Designing a nanobody against a Streptomyces anti-sigma factor antagonist

How can a binder cover exposed hydrophobic side chains while satisfying the charged groups beside them? This site on a Streptomyces anti-sigma factor antagonist poses that problem, mixing leucines and phenylalanines with acidic residues and arginines across its helices and loops.

Target sequence: MTQQGAPRREAPPPAAITPERFRADRSATPHACAYGVGGYTVVELHGEIDIVGRECVGLELDRATSPPAPSVVIDLTPTCFFDCSGLELVCRAYRRVRDRGGRLRVVCDSPLILRTLRVGGLLDVVCPVPTLADALRDD

Starting nanobody (VHH): EVQLVESGGGLVQPGRSLTLSCAASGFTISDYLMGWYRQAPGKQRELVAAILEEFTQYADSVKGRFTISRDNAKNSIYLQMNSLRPEDTALYYCAASDLRSLSRNYWGQGTQVTVSS

Backbone model:
């Protein structure tokens, strides 16, 4: 009898998922939620923001940063994990807002994510604040 | 050339412990966001633990049982897995994120951990 597949070297497969058991794990699945408050569009990034979540989260961030002079808050409070894909998404959003004459705020209180922003060169660019209330404060 | 080589997987009984190792070459781990991921058959890959400098993060399902650590002299990271459960059965991958490039992750081949009576 055979049975065992060897582990793969190059890339773990993206999941083509159908089973009902995976619905219990959807809280960790990366996604973005957007809503308006205080003149800002707030985009919450949920879950692990890595290569898997990059596309769908990126679409929401692009939508939020597309108006002229956009006022956007990226809220990383519900973000579980953040790597170079997350840095790229934040950097892209920052550039889009800057190019359109808007303003961008970032909410983050995770020590690991803050260190990731620092090592990635974005901490002093996006200047995160610890709470949404802080981000919504005028000046 | 960047490489990540995992080792230390195996078959263990529930409640036992296992230590995974990941040796990195072609870069210095101290400058990278390093992590352990796992994927069980039919499930999405999930983060288990991550480390950048002294800062760590764990999945809720492993907090208090698993510990990520690193040894800069050996250019390696480790995952100490205590109180193993059948739900921890998975292929475990080491990953490295180059935060300066904004686009590059490196993955190891994975090492199998099976927790079974």
């Amino acid at each position: 009898m055979t049975q065992q597949g060897a582990p793969r070297r190059e890339a773990p497969p993206p999941a083509a998922i159908t089973p009902e058991r995976f619905r219990a794990d959807r809280s960790a699945t990366p996604h973005a939620c957007a809503y308006g408050v205080g003149g800002y569009t707030v985009v919450e990034l949920h879950g692990e923001i890595d290569i898997v979540g990059r596309e769908c989260v990126g679409l929401e961030l692009d939508r939020a940063t597309s108006p002229p002079a956009p006022s956007v808050v990226i809220d990383l409070t519900p973000t579980c994990f953040f790597d170079c894909s997350g840095l790229e998404l934040v950097c892209r959003a920052y550039r889009r807002v800057r190019d359109r004459g808007g303003r961008l705020r970032v909410v983050c209180d995770s020590p690991l994510i803050l260190r990731t922003l620092r090592v990635g060169g974005l901490l002093d660019v996006v200047c995160p604040v610890p709470t949404l209330a802080d981000a919504l404060r005028d000046d | 050339e960047v490489q990540l080589v995992e080792s230390g997987g195996g078959l263990v009984q529930p409640g036992r412990s296992l230590t995974l190792s990941c040796a990195a070459s072609g870069f210095t781990i101290s400058d990278y966001l390093m992590g352990w991921y796992r994927q069980a058959p039919g499930k999405q890959r999930e983060l288990v633990a991550a480390i950048l400098e002294e800062f760590t993060q764990y999945a809720d399902s492993v907090k208090g049982r698993f510990t990520i650590s690193r040894d800069n002299a050996k250019n390696s990271i480790y995952l100490q897995m205590n109180s193993l459960r059948p739900e921890d059965t998975a292929l475990y991958y080491c990953a490295a994120s180059d935060l300066r490039s904004l686009s590059r992750n490196y993955w190891g081949q994975g090492t199998q951990v099976t927790v079974s009576s």

All structures and shifts in binding here are computed, with none measured. Residues are numbered sequentially along each chain, without an antibody numbering scheme, and changes are always in the binder.

1. Does L52W push the binder's predicted affinity up or down? Down, by a lot. In CDR2, L52 rests against target L112, R115 and T116, whereas the tryptophan design cannot be placed reliably. The indole is probably too large for this spot. The starting design remains the running best.

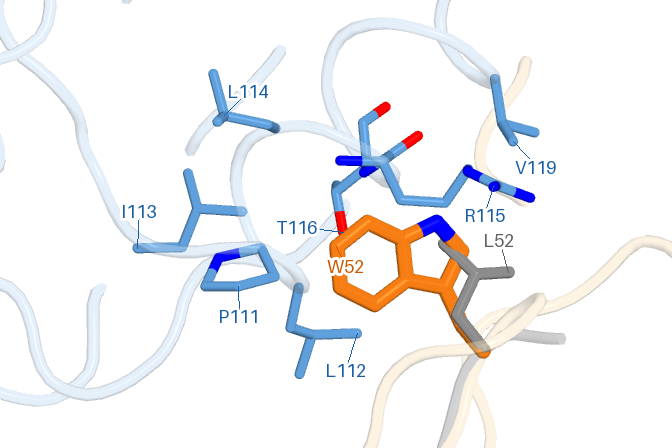
L52W overlaid on the earlier pose near target L112, R115 and T116, with the old side chain gray, the new one orange and target residues blue. These views use one predicted model apiece and draw its polar contacts as dashes; the discussion ignores those that don't recur across predictions.

2. What does D31N/F55D/L102Y do to binding? It is predicted to enhance it. In CDR3, L102 meets only target L87, while tyrosine also reaches E88, C91, G120 and L122 and hydrogen-bonds to the G120 backbone. Binder D55 keeps phenylalanine's contacts and adds a salt bridge to target R115, and N31 in CDR1 grazes target V119. The binder also repositions, so credit cannot be divided. This becomes the running best.

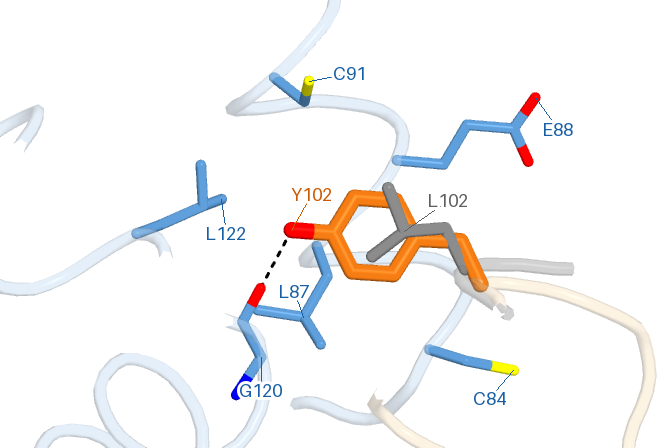
L102Y beside target L87, E88, C91, G120 and L122.

3. Is D55Y/N105H harmful or helpful to the complex? Neither; the prediction is roughly neutral. Binder Y55 stays against target P111, L112 and R115 but gives up the salt bridge. In CDR3, H105 keeps asparagine's hydrogen bond to target D83 and adds contact with C84. Gains and losses may cancel as the binder resettles, and neither change is kept.

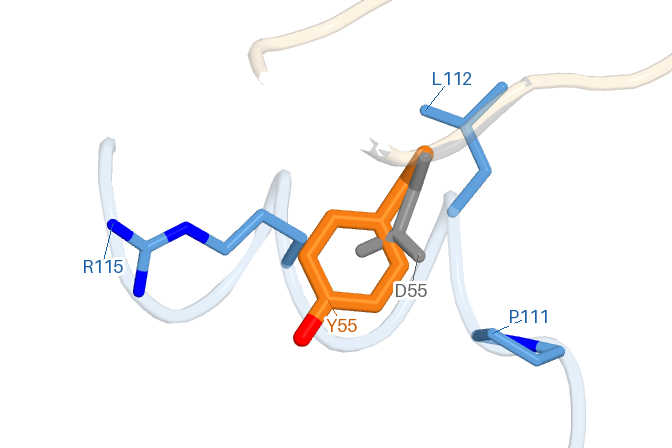
D55Y near target P111, L112 and R115, with the old binder overlaid on the new pose.

4. Should Y102L/N105D be considered a gain-of-binding design? No, it is predicted to lose binding heavily. No dependable arrangement emerges, so there are no new contacts to read. Leucine lacks the hydroxyl available to bond with target G120, and aspartate could repel target D83, but either or both may be responsible. The running best stands.

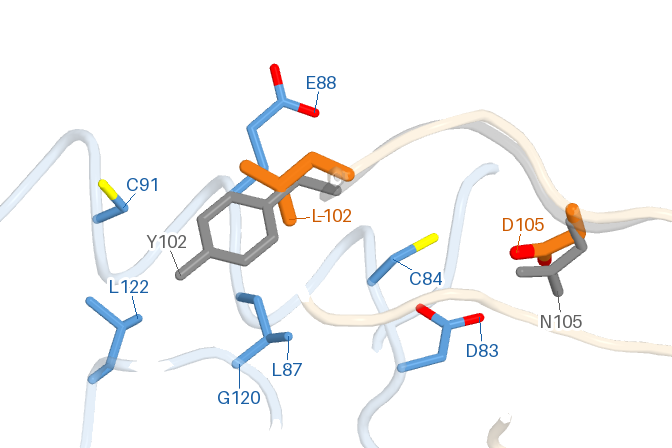
Y102L/N105D overlaid on the earlier pose near target D83, L87 and G120.

5. Does Q57H weaken the interaction? No, the modelled interaction is essentially unaffected. In CDR2, Q57 hydrogen-bonds to the target's C80 backbone and touches L112. Histidine keeps that bond, adds one to target E48, and lies against C80 and F81 instead. Binder L47 loses its backbone bond to E48, which may offset the gain. Glutamine stays.

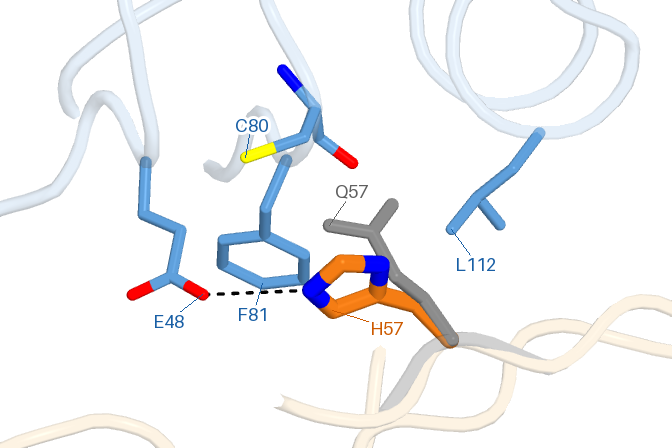
Q57H near target E48, C80, F81 and L112, with the old binder overlaid on the new pose.

6. Does S103T leave binding intact? Yes, predicted binding is essentially untouched. Both side chains only brush target C84, so the extra methyl group seems to find little use. As the binder moves, its E53 gains a salt bridge to target R118 and its N105 loses the bond to target D83. The change is dropped.

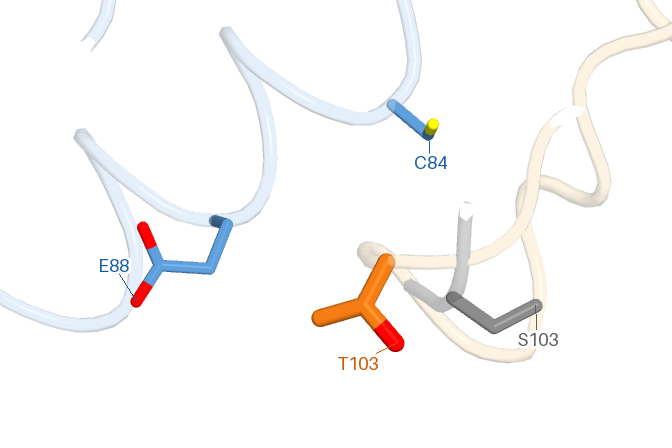
S103T near target C84 and E88, with the old binder overlaid on the new pose.

7. Would you expect L52F to move affinity up or down? Sharply down, in the prediction. Binder L52 now lies against target R115, T116 and V119, and with phenylalanine no trustworthy placement is found. Together with the tryptophan result, this suggests that the helix face leaves too little room for an aromatic ring. Leucine stays.

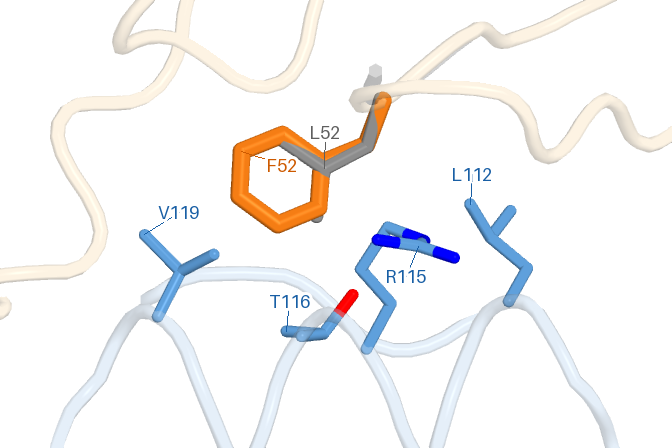
L52F overlaid on the earlier pose near target L112, R115, T116 and V119.

8. What is the binding consequence of S103G/N105Y? Enhanced binding, as computed. Where serine skims target C84, G103 hydrogen-bonds through its backbone to target R54 and the C84 backbone. Binder Y105 retains a bond to target D83, adds bonds to S85 and the I51 backbone, and covers I51, D83 and C84. In the adjusted pose, framework Y37 also bonds to target D50. Glycine may let CDR3 approach closely while tyrosine spans the mixed surface. The pair joins the running best.

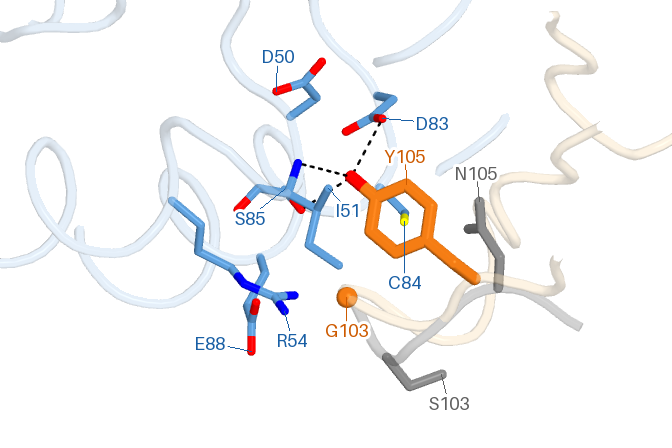
S103G/N105Y among target I51, R54, D83, C84 and S85.

9. Does D55F/Y102L/G103S help or harm the complex? It is predicted to harm it. Binder F55 forfeits the salt bridge to target R115, and L102 holds only target L87 and C91, losing the G120 bond. Binder S103 bonds to target R54 and E88 but lacks glycine's backbone pairing with C84. Any of these losses could matter, and none of the reversions is kept.

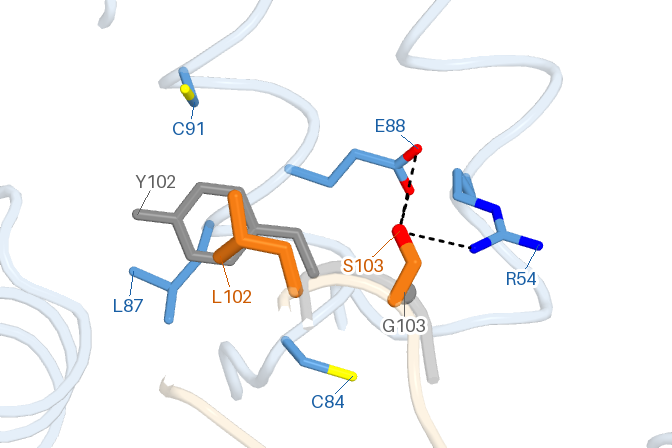
Y102L/G103S near target R54, C84, L87, E88 and C91, with the old binder overlaid on the new pose.

10. Does Q57H count as a gain-of-binding change in the present running best? Yes, it gains predicted binding. Histidine again trades contact with target L112 for a hydrogen bond to E48, nestling against E48, C80 and F81 while keeping the C80 backbone bond. These contacts resemble those in design 5, but binder L47 now has no backbone bond to E48 to lose, which may explain the difference. H57 is carried forward.

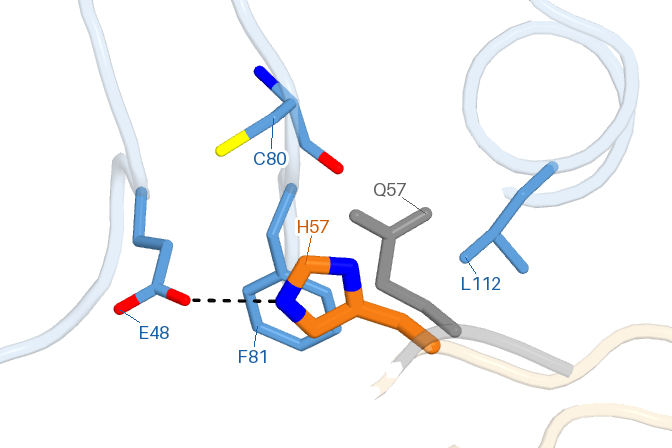
Q57H beside target E48, C80, F81 and L112.

11. Does E53D loosen the binder's hold on the target? No, the computed interaction is about the same. In CDR2, E53 forms salt bridges with target R115 and R118, while the shorter aspartate merely touches R115. Those bridges seem to contribute little, perhaps because water competes for the charges. The running best keeps glutamate.

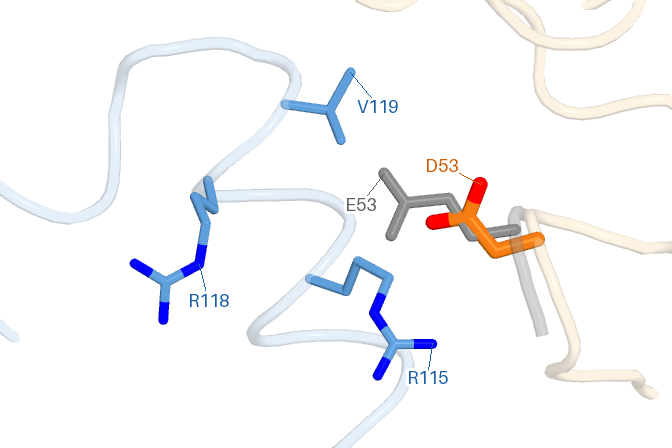
E53D beside target R115, R118 and V119.

12. Does D55F/H57Q leave binding intact? No, it impairs predicted binding. Binder F55 gains contact with target P111 but loses the R115 salt bridge, and Q57 gives up the bond to target E48. The bond from binder Y37 to target D50 also disappears. Design 10 suggests that losing histidine accounts for at least part of the decline. Both changes are discarded.

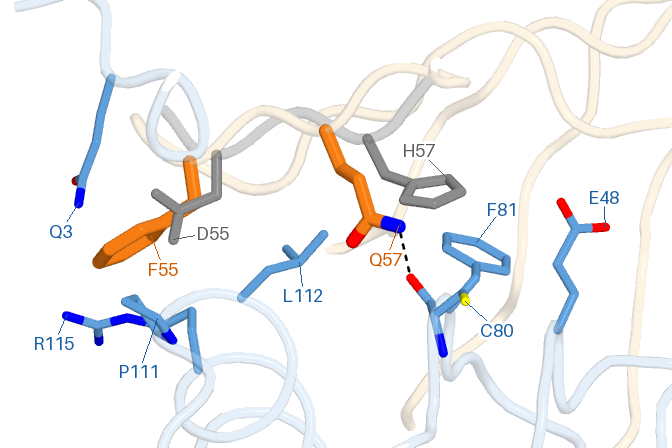
D55F/H57Q beside target E48, C80, F81, P111, L112 and R115.

13. Which way does H57Q/Y102L push affinity? Far down, according to the prediction. Binder Q57 again lets go of target E48. Binder L102 still meets target L87, E88 and C91 but falls short of G120 and L122. Weakening two separate anchors at once may explain the size of the drop. The running best is unchanged.

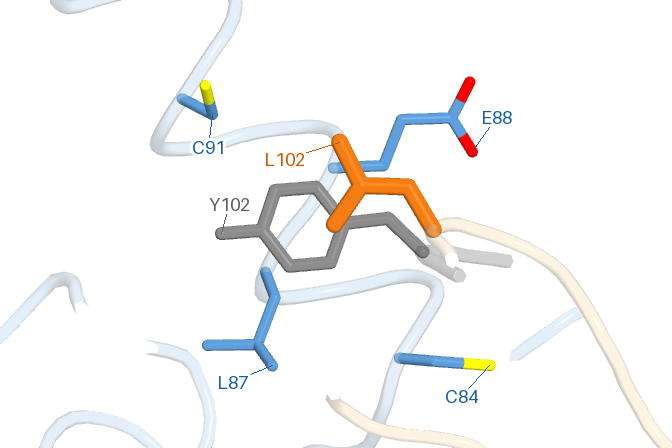
Y102L near target C84, L87, E88 and C91, with the old binder overlaid on the new pose.

14. How would you summarise the effect of L33F/L99I/G103N? Reduced binding is predicted. In CDR1, F33 adds target L112 to leucine's contacts with F81 and D83. In CDR3, I99 loses target D83 and T116, perhaps because it branches nearer the backbone. Binder N103 replaces glycine's backbone bonds with glancing contacts to target R54, C84 and E88. The individual effects cannot be separated, and the design is set aside.

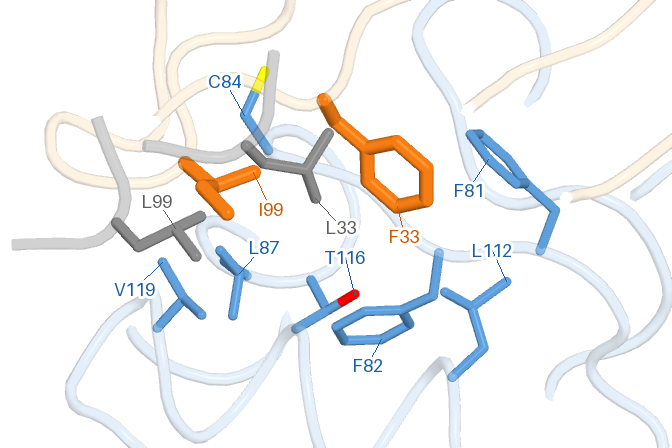
L33F/L99I among target F81, C84, L87, L112, T116 and V119.

15. Is L33I/E53D/D55Y harmful or helpful to the complex? Helpful, as modelled. Binder I33 meets target F81 and D83 just as leucine does, and D53 bridges to target R115 but not R118. Binder Y55 exchanges its R115 salt bridge for contact with target P111, keeping L112. Framework Y37 gains target I51, while binder L52 and L99 lose some contact. The contacts do not clearly explain the gain. This becomes the running best.

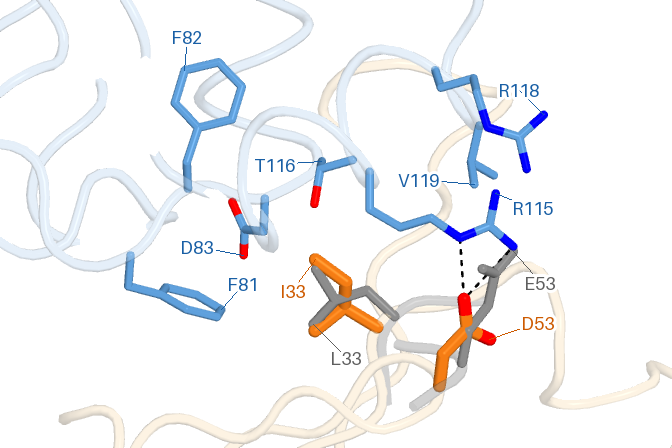
L33I/E53D beside target F81, D83, R115 and R118.

Design 15 is the best overall, with a confidently modelled interface and far better predicted binding than the start. It carries D31N/L33I/E53D/F55Y/Q57H/L102Y/S103G/N105Y.

Final sequence: EVQLVESGGGLVQPGRSLTLSCAASGFTISNYIMGWYRQAPGKQRELVAAILDEYTHYADSVKGRFTISRDNAKNSIYLQMNSLRPEDTALYYCAASDLRSYGRYYWGQGTQVTVSS

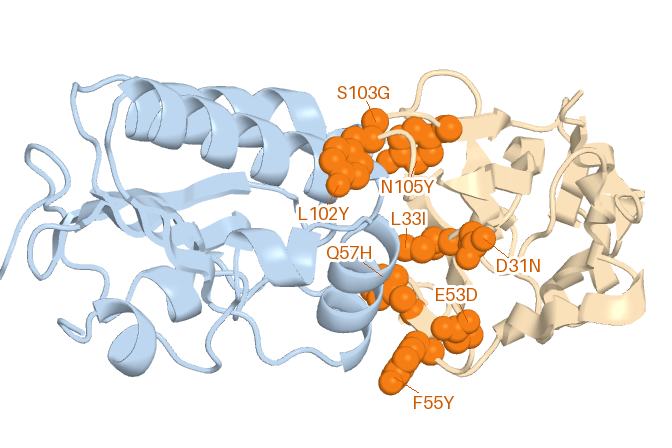
The whole final complex, with the target pale blue, the binder pale orange and side chains that differ from the start as orange spheres.

What does this target want from a binder? The predictions favor a CDR3 that combines nonpolar contact with hydrogen bonds to the target's backbone. That means tyrosine at 102 reaching target G120, glycine at 103 beside target R54 and C84, and tyrosine at 105 across target I51, D83 and S85, although each was introduced alongside other changes. Leucine at 99 covers target L87 and V119.

Elsewhere they favor leucine at 52 against the target's R115 helix and, with this CDR3, histidine at 57 bonding to target E48 and C80. Aliphatic side chains at binder positions 33, 47 and 50 surround target F81, and framework Y37 bonds to target D50. Positions 53 and 55 appear more tolerant, though every running best keeps an acid paired with target R115. The predictions argue against aromatic rings at 52 and, less directly, against leucine at 102, an acid at 105, or replacing glycine at 103.